# Minibinder mutations against an HTH cro/C1-type domain

A phenylalanine on one of the target's helices, together with two nearby leucines, formed a hydrophobic patch between an extended strand and a more polar helical surface. The target was an HTH cro/C1-type domain-containing protein, and the binder had 66 residues. All structures and binding outcomes here came from a model; none was measured.

Target sequence: MKTDTQIRHVTKPGANLFLELGFPRAEAKRLQAASQKQINDTKRLKEQLMDELAAWIEQHQLKQADAAEILMVSRSRVSDVMNRKTSKVTIDTLVEMLSRIGKPVRLVIGR

Starting binder: QKKLYEFLFEFEEDEDAREEQTQLIKQFIKIIGEYFGIDPEEVEELIKELKEAVKKGKPFRLRIIL

Computed backbone of the complex, before any changes:
């Protein structure tokens, strides 16, 4: 027969899951913040790549269908870029799109 | 003494919010897996179950014995 404690939790937006597991309050806060920062960093990188693509599309006054043909992606992906739908496009795809328009991406690691 | 933890995740209707929520849950699973030494194969199975629940639009139930 088990003597363990069973925890049942319906997750609310913003809930600290590490705190629910019993991590010390300071450590739980740090882990949640680090996780959120990692997600935000990826989102910010995608937005930077999308900004470059959107600027190119606007500079050349391209219709989205024409941009999609040049970039070799669906029109939906071009719309996602224009609307900064970061969840819909991978970094790999964004890098490939930029390469096709002569803007190869080089990695710069922050210090 | 081992403890059973159970979390029930109900996913957001907004697609962008749902994806962020999914990534946070995935990271949570990976972090606790490393912290408590959970078998990597078990961690991957939990992540697979998370992705399937999101795809089917069903709540994800996470049960961990630590």
């Amino acid at each position: 027969m088990k003597t363990d404690t069973q925890i049942r939790h319906v997750t609310k937006p913003g809930a600290n899951l590490f705190l629910e597991l019993g991590f010390p309050r300071a450590e739980a806060k740090r882990l949640q913040a680090a996780s959120q920062k990692q997600i935000n960093d990826t989102k910010r990188l995608k937005e930077q790549l999308m900004d470059e693509l959107a600027a190119w599309i606007e500079q050349h006054q391209l219709k989205q269908a024409d941009a999609a043909e040049i970039l070799m992606v669906s029109r939906s992906r071009v719309s996602d870029v224009m609307n900064r739908k970061t969840s819909k496009v991978t970094i790999d795809t964004l890098v490939e799109m930029l390469s096709r328009i002569g803007k190869p991406v080089r990695l710069v690691i922050g210090r | 003494q081992k403890k059973l933890y159970e979390f029930l995740f109900e996913f957001e209707e907004d697609e962008d919010a749902r994806e962020e929520q999914t990534q946070l849950i995935k990271q949570f699973i990976k972090i606790i897996g490393e912290y408590f030494g959970i078998d990597p194969e078990e961690v991957e199975e939990l992540i697979k179950e998370l992705k399937e629940a999101v795809k089917k639009g069903k709540p994800f139930r996470l049960r961990i014995i630590l």

The binder's first strand paired with the target's Thr5 to Thr11, and its helix placed Phe28 against the target's Leu17, Phe18 and Leu21. Each design was made from the best one so far, the incumbent, and compared with it.

## The polar contacts of the binder helix

The first design changed glutamine 27 to asparagine. Gln27 had rested against the target's Ser35 and Ile39 and hydrogen-bonded to its Gln38. The variant was predicted to engage the target more strongly than the starting binder did, and became the incumbent. Asn27 hydrogen-bonded to both Ser35 and Gln38, so the shorter amide probably fitted this polar pair better, although binder Asp16 lost a salt bridge to target Lys85.

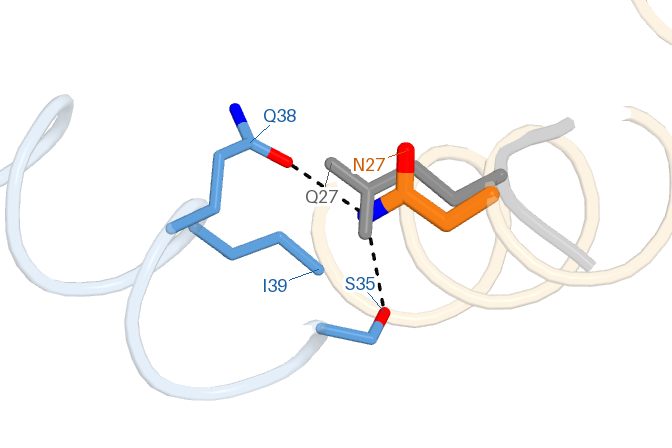
Glutamine 27 to asparagine beside target Ser35, Gln38 and Ile39, with the old side chain gray, the new one orange and target residues blue. Throughout, dashed lines are the polar contacts of just the one model drawn; only those that persist from model to model count as bonds in the text.

Three mutations came together: glutamate 15 to aspartate, aspartate 16 to glutamate and glutamate 19 to histidine. On the target, Glu15 had formed a salt bridge with Lys88, Asp16 had grazed Lys85 and Ser87, and Glu19 had leaned on Ser87. The model suggested that the trio may render the binder more potent, and all three were carried forward. Asp15 and His19 kept their predecessors' contacts, while Glu16 packed against Lys85 and hydrogen-bonded to both the side chain and backbone of Ser87. Its extra reach may have helped, but no mutation was tested alone.

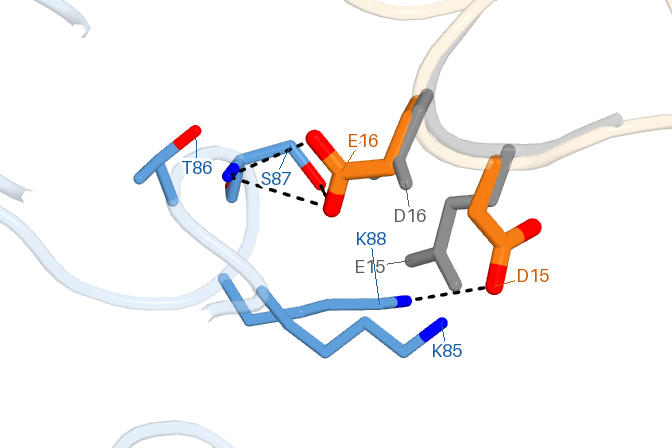
Aspartate 16 to glutamate and glutamate 15 to aspartate, with target Lys85, Ser87 and Lys88.

Glutamine 21 to tyrosine replaced a residue with no persistent target contact. Scored against the target, it gave essentially no change in predicted affinity and was not kept. Tyr21 reached target Pro13 and hydrogen-bonded to the backbone of target Thr11, but several contacts along the paired strands disappeared, perhaps cancelling the benefit.

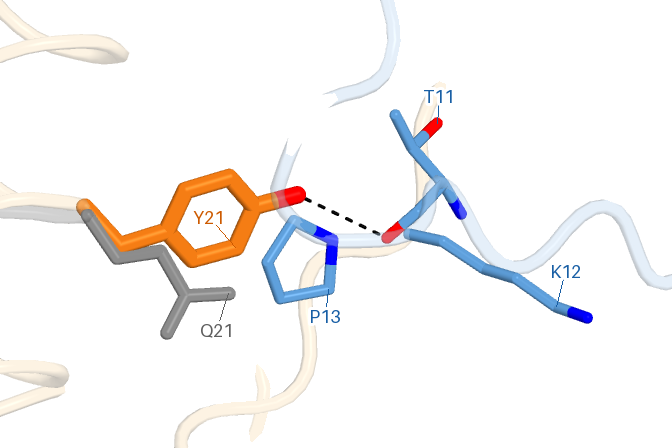
Glutamine 21 to tyrosine near target Thr11 and Pro13.

Another design combined glutamate 20 to serine, leucine 24 to aspartate and asparagine 27 to tyrosine. Glu20 had hydrogen-bonded to the target's Gln36, Leu24 had lain against its Gln36 and Ile39, and Asn27 had bonded to its Ser35 and Gln38. The variant was predicted to engage the target far less strongly than the incumbent did, and was dropped. Ser20 only brushed Ile39, Asp24 bonded to Ser35, and Tyr27 traded its hydrogen bonds for packing on target Phe18, Ala34, Ser35 and Gln38. Binder Glu16 also lost contacts. Lost hydrogen bonds and a charge replacing a hydrophobic residue were plausible causes, but could not be separated.

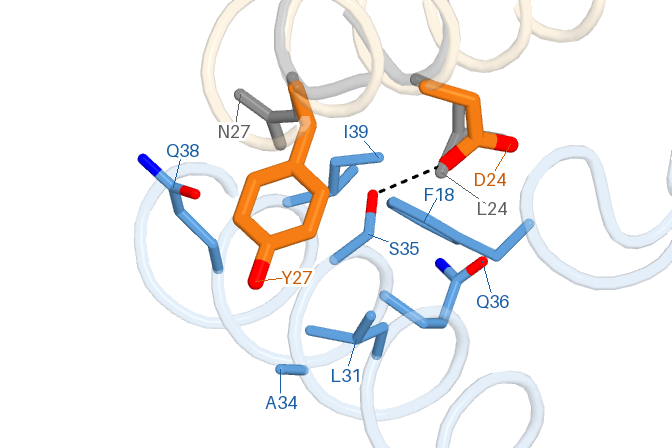
Asparagine 27 to tyrosine and leucine 24 to aspartate, with target Phe18, Ser35, Gln36, Gln38 and Ile39.

## The binder strands

Lysine 2 to arginine, leucine 4 to phenylalanine and phenylalanine 7 to isoleucine were introduced together. Lys2 had skimmed target Thr3 and Asp4, Leu4 had packed against target Gln6 and paired with the Ile7 backbone, and Phe7 had covered target His9 and Leu21. In the model, the set appeared to render the binder less potent, and it was discarded. Arg2 gained a backbone hydrogen bond to Asp4, but Phe4 and Ile7 of the binder made only glancing contacts. The strand probably sat less snugly, though no single mutation could be blamed.

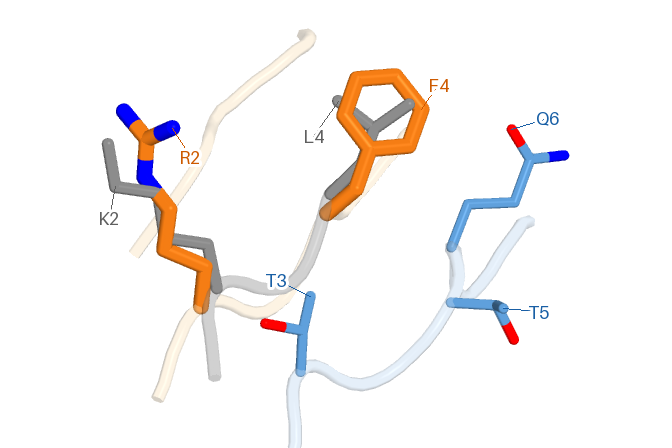
Leucine 4 to phenylalanine and lysine 2 to arginine, with target Thr3, Thr5 and Gln6.

Isoleucine 65 to asparagine altered a second-strand residue that had no stable contact with the target. Predicted affinity was about unchanged, and the incumbent stayed. Asn65 found no partner either, which likely explained the indifference.

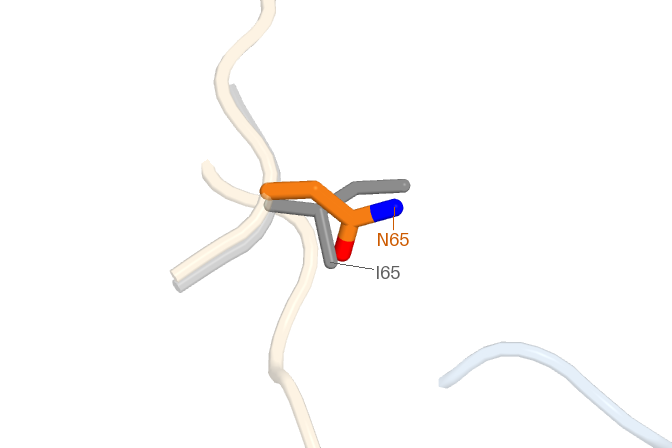
Isoleucine 65 to asparagine, with no target residue near enough to draw.

Glutamate 6 to arginine reversed the charge of a residue that had formed a salt bridge with target Arg8 and a backbone hydrogen bond with target Ile7. The variant was predicted to engage the target about as strongly as the incumbent did, and was not adopted. Arg6 touched the target strand only lightly, and neighbouring contacts were lost too. The contacts did not explain why this cost so little.

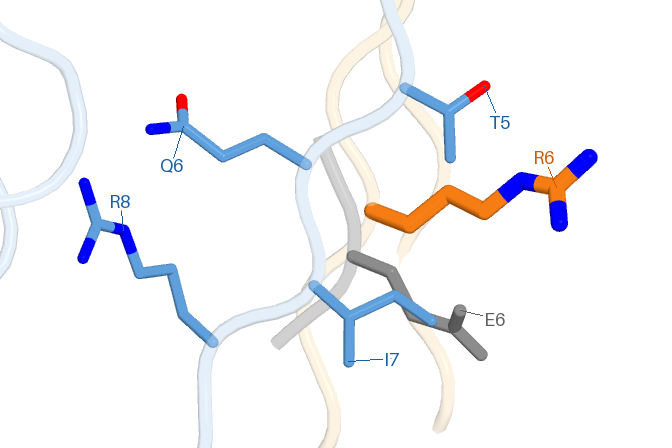
Glutamate 6 to arginine opposite target Thr5, Gln6, Ile7 and Arg8.

Glutamate 6 to glutamine neutralised the same partner of target Arg8. This was expected to leave the binder about equally potent, so Glu6 remained. Gln6 of the binder simply packed against target Ile7. Both substitutions suggested that the salt bridge contributed little, as is common for exposed ion pairs.

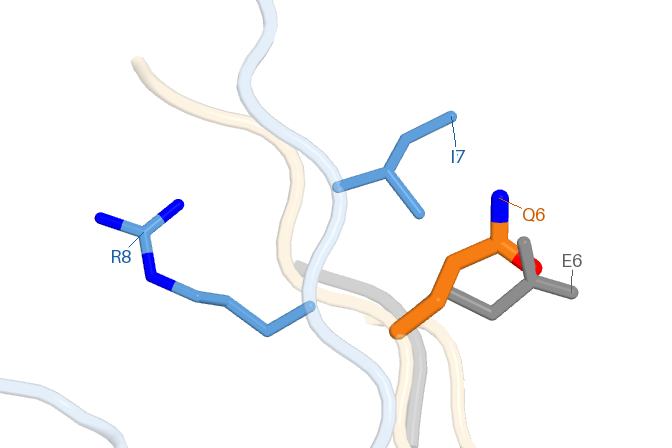
Glutamate 6 to glutamine beside target Ile7 and Arg8.

## The hydrophobic patch and its margins

Isoleucine 31 to glutamate changed a residue that had nestled against target Phe18 and Leu31. The computed result was a loss in affinity, and the mutation was dropped. Glu31 touched the same two residues, probably paying to shed water from its carboxylate without a positive partner. Contacts also shifted along the strands, where binder Leu8 lost a backbone hydrogen bond.

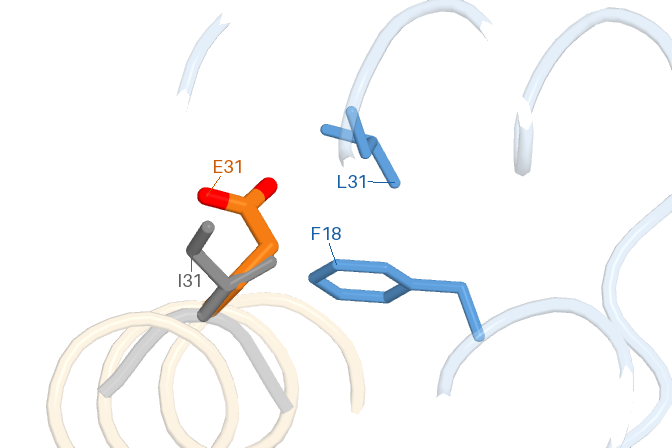
Isoleucine 31 to glutamate against target Phe18 and Leu31.

Tyrosine 5 to histidine replaced a ring that had lain on target Ile7 and Leu21. The variant was predicted to engage the target more strongly than the incumbent did, and took its place. His5 kept the Leu21 contact and both packed against and hydrogen-bonded to target His9. Binder Lys3 now reached target Ile7, and binder Phe7 added target Thr11 and Leu17, although binder Leu8 lost some backbone pairing. The smaller polar ring may have let the strand settle better against the patch.

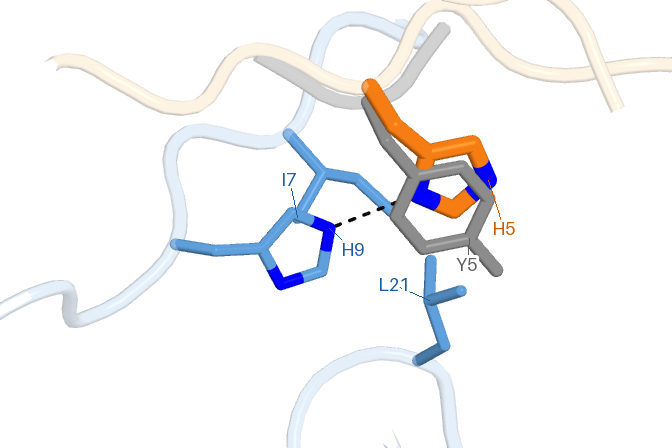
Tyrosine 5 to histidine among target Ile7, His9 and Leu21.

Isoleucine 31 to threonine returned to the residue facing target Phe18 and Leu31. The model indicated a roughly equally potent binder, and Ile31 stayed. Thr31 preserved both contacts. A neutral, branched side chain evidently sufficed, suggesting that glutamate's charge or length had been the difficulty.

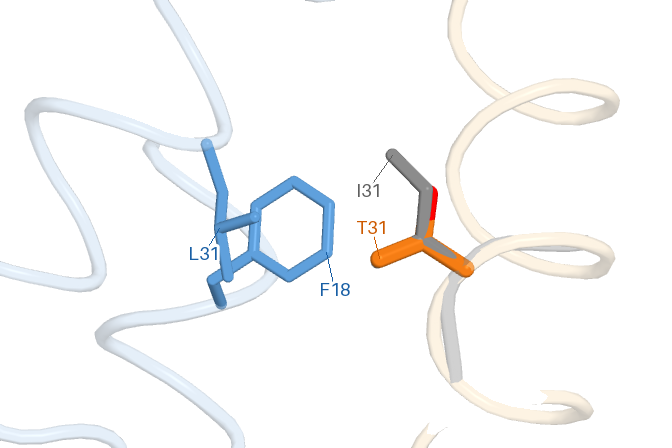
Isoleucine 31 to threonine against target Phe18 and Leu31.

Glutamate 12 to proline affected a loop residue that had just brushed target Pro13. It brought no real change in predicted affinity and was not kept. Pro12 made no lasting contact, so there was probably little to lose here.

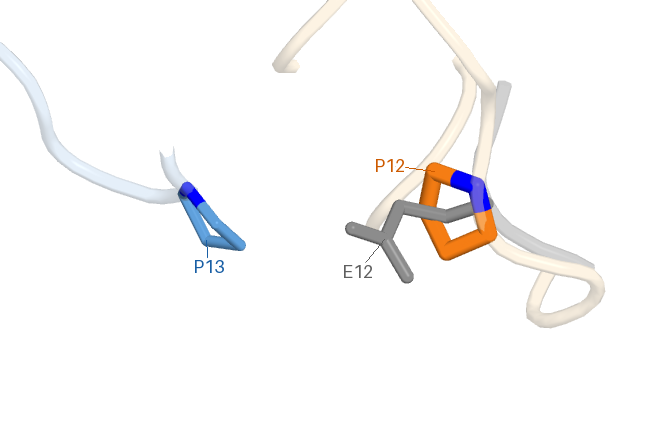
Glutamate 12 to proline near target Pro13.

One design joined histidine 19 to tyrosine, tyrosine 35 to arginine and isoleucine 65 to leucine. In this incumbent, those residues had touched the target's Ser87, Phe23 and Met1, respectively. The variant was predicted to engage the target about as strongly, and was not adopted. Tyr19 stayed on Ser87, Arg35 kept Phe23 and added a salt bridge to target Glu27, and Leu65 only grazed Met1. The new ion pair was either of little value or offset by the other changes.

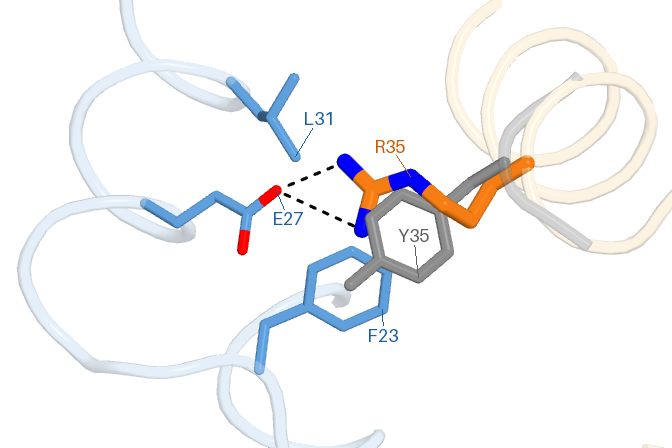
Tyrosine 35 to arginine, with target Phe23, Glu27 and Leu31.

Leucine 24 to tyrosine enlarged a residue that had packed against target Ile39. The model suggested that it may render the binder less potent, and it was discarded. Tyr24 left Ile39 to lie against target Leu17, Phe18, Gln32 and Ser35, hydrogen-bonding to the Leu17 backbone, while binder Ile32 lost Phe18. Despite its added contacts, the ring probably disturbed packing that suited leucine.

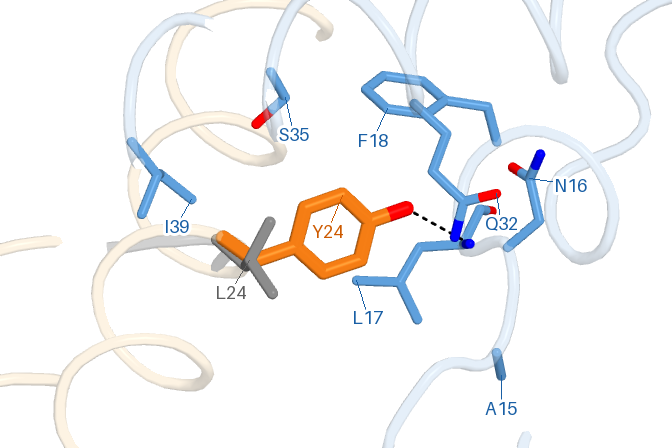
Leucine 24 to tyrosine among target Leu17, Phe18, Gln32, Ser35 and Ile39.

Isoleucine 32 to valine trimmed a side chain that had touched target Phe18. Computed affinity hardly changed, and Ile32 was retained. Val32 packed against target Leu21 instead, apparently exchanging one hydrophobic contact for a comparable one.

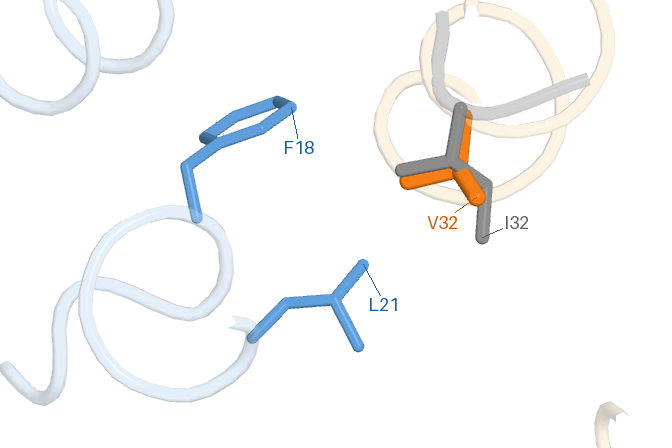
Isoleucine 32 to valine beside target Phe18 and Leu21.

## The start of the paired strand

Leucine 4 to histidine changed a residue that had packed against target Gln6 and paired with the backbone of target Thr5 and Ile7. The variant was predicted to engage the target about as strongly as the incumbent did, and was not kept. His4 preserved the pairing and hydrogen-bonded to target Asp4 and Gln6, while binder Glu6 lost its bond to Gln6. Backbone pairing may have mattered more here than side-chain bonds.

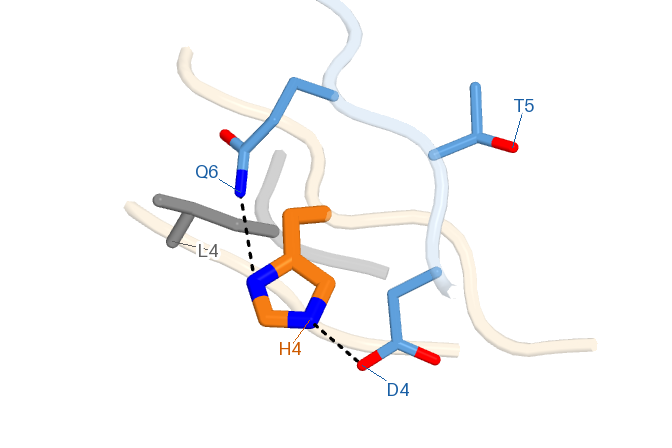
Leucine 4 to histidine beside target Asp4, Thr5 and Gln6.

## The resulting interface

The best design carried His5, Asp15, Glu16, His19 and Asn27. It was predicted to bind far better than the start, with a confidently modelled interface.

Final binder: QKKLHEFLFEFEEDDEARHEQTQLIKNFIKIIGEYFGIDPEEVEELIKELKEAVKKGKPFRLRIIL

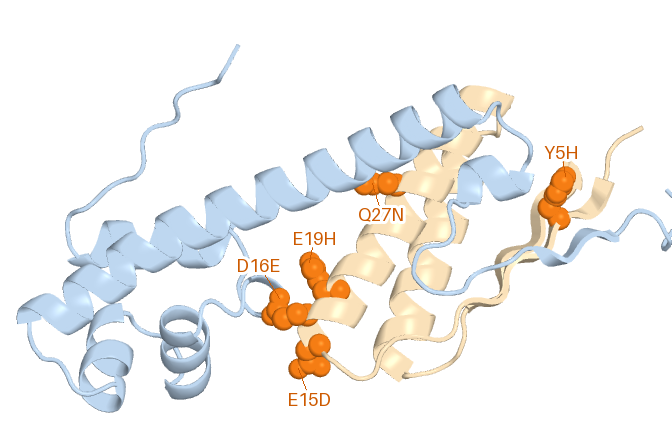
The final complex, with the target pale blue, the binder pale orange and side chains that differ from the start as orange spheres.

The predictions favored a binder strand paired along the target's own, with histidine at binder position 5 meeting target His9. Binder Phe7, Phe9 and Phe28 covered the patch around target Leu17, Phe18 and Leu21, though none was tested alone. Uncharged, branched side chains suited binder positions 31 and 32, and leucine at 24 suited target Ile39. On the polar side, the model favored a short amide at binder position 27 for target Ser35 and Gln38, and the group of Asp15, Glu16 and His19 for target Lys85, Ser87 and Lys88.

The predictions argued against a carboxylate at binder position 31, a bulky ring at 24, and the combined substitutions tried at 20, 24 and 27 or at 2, 4 and 7. Extra peripheral hydrogen bonds and salt bridges did not reliably improve predicted binding.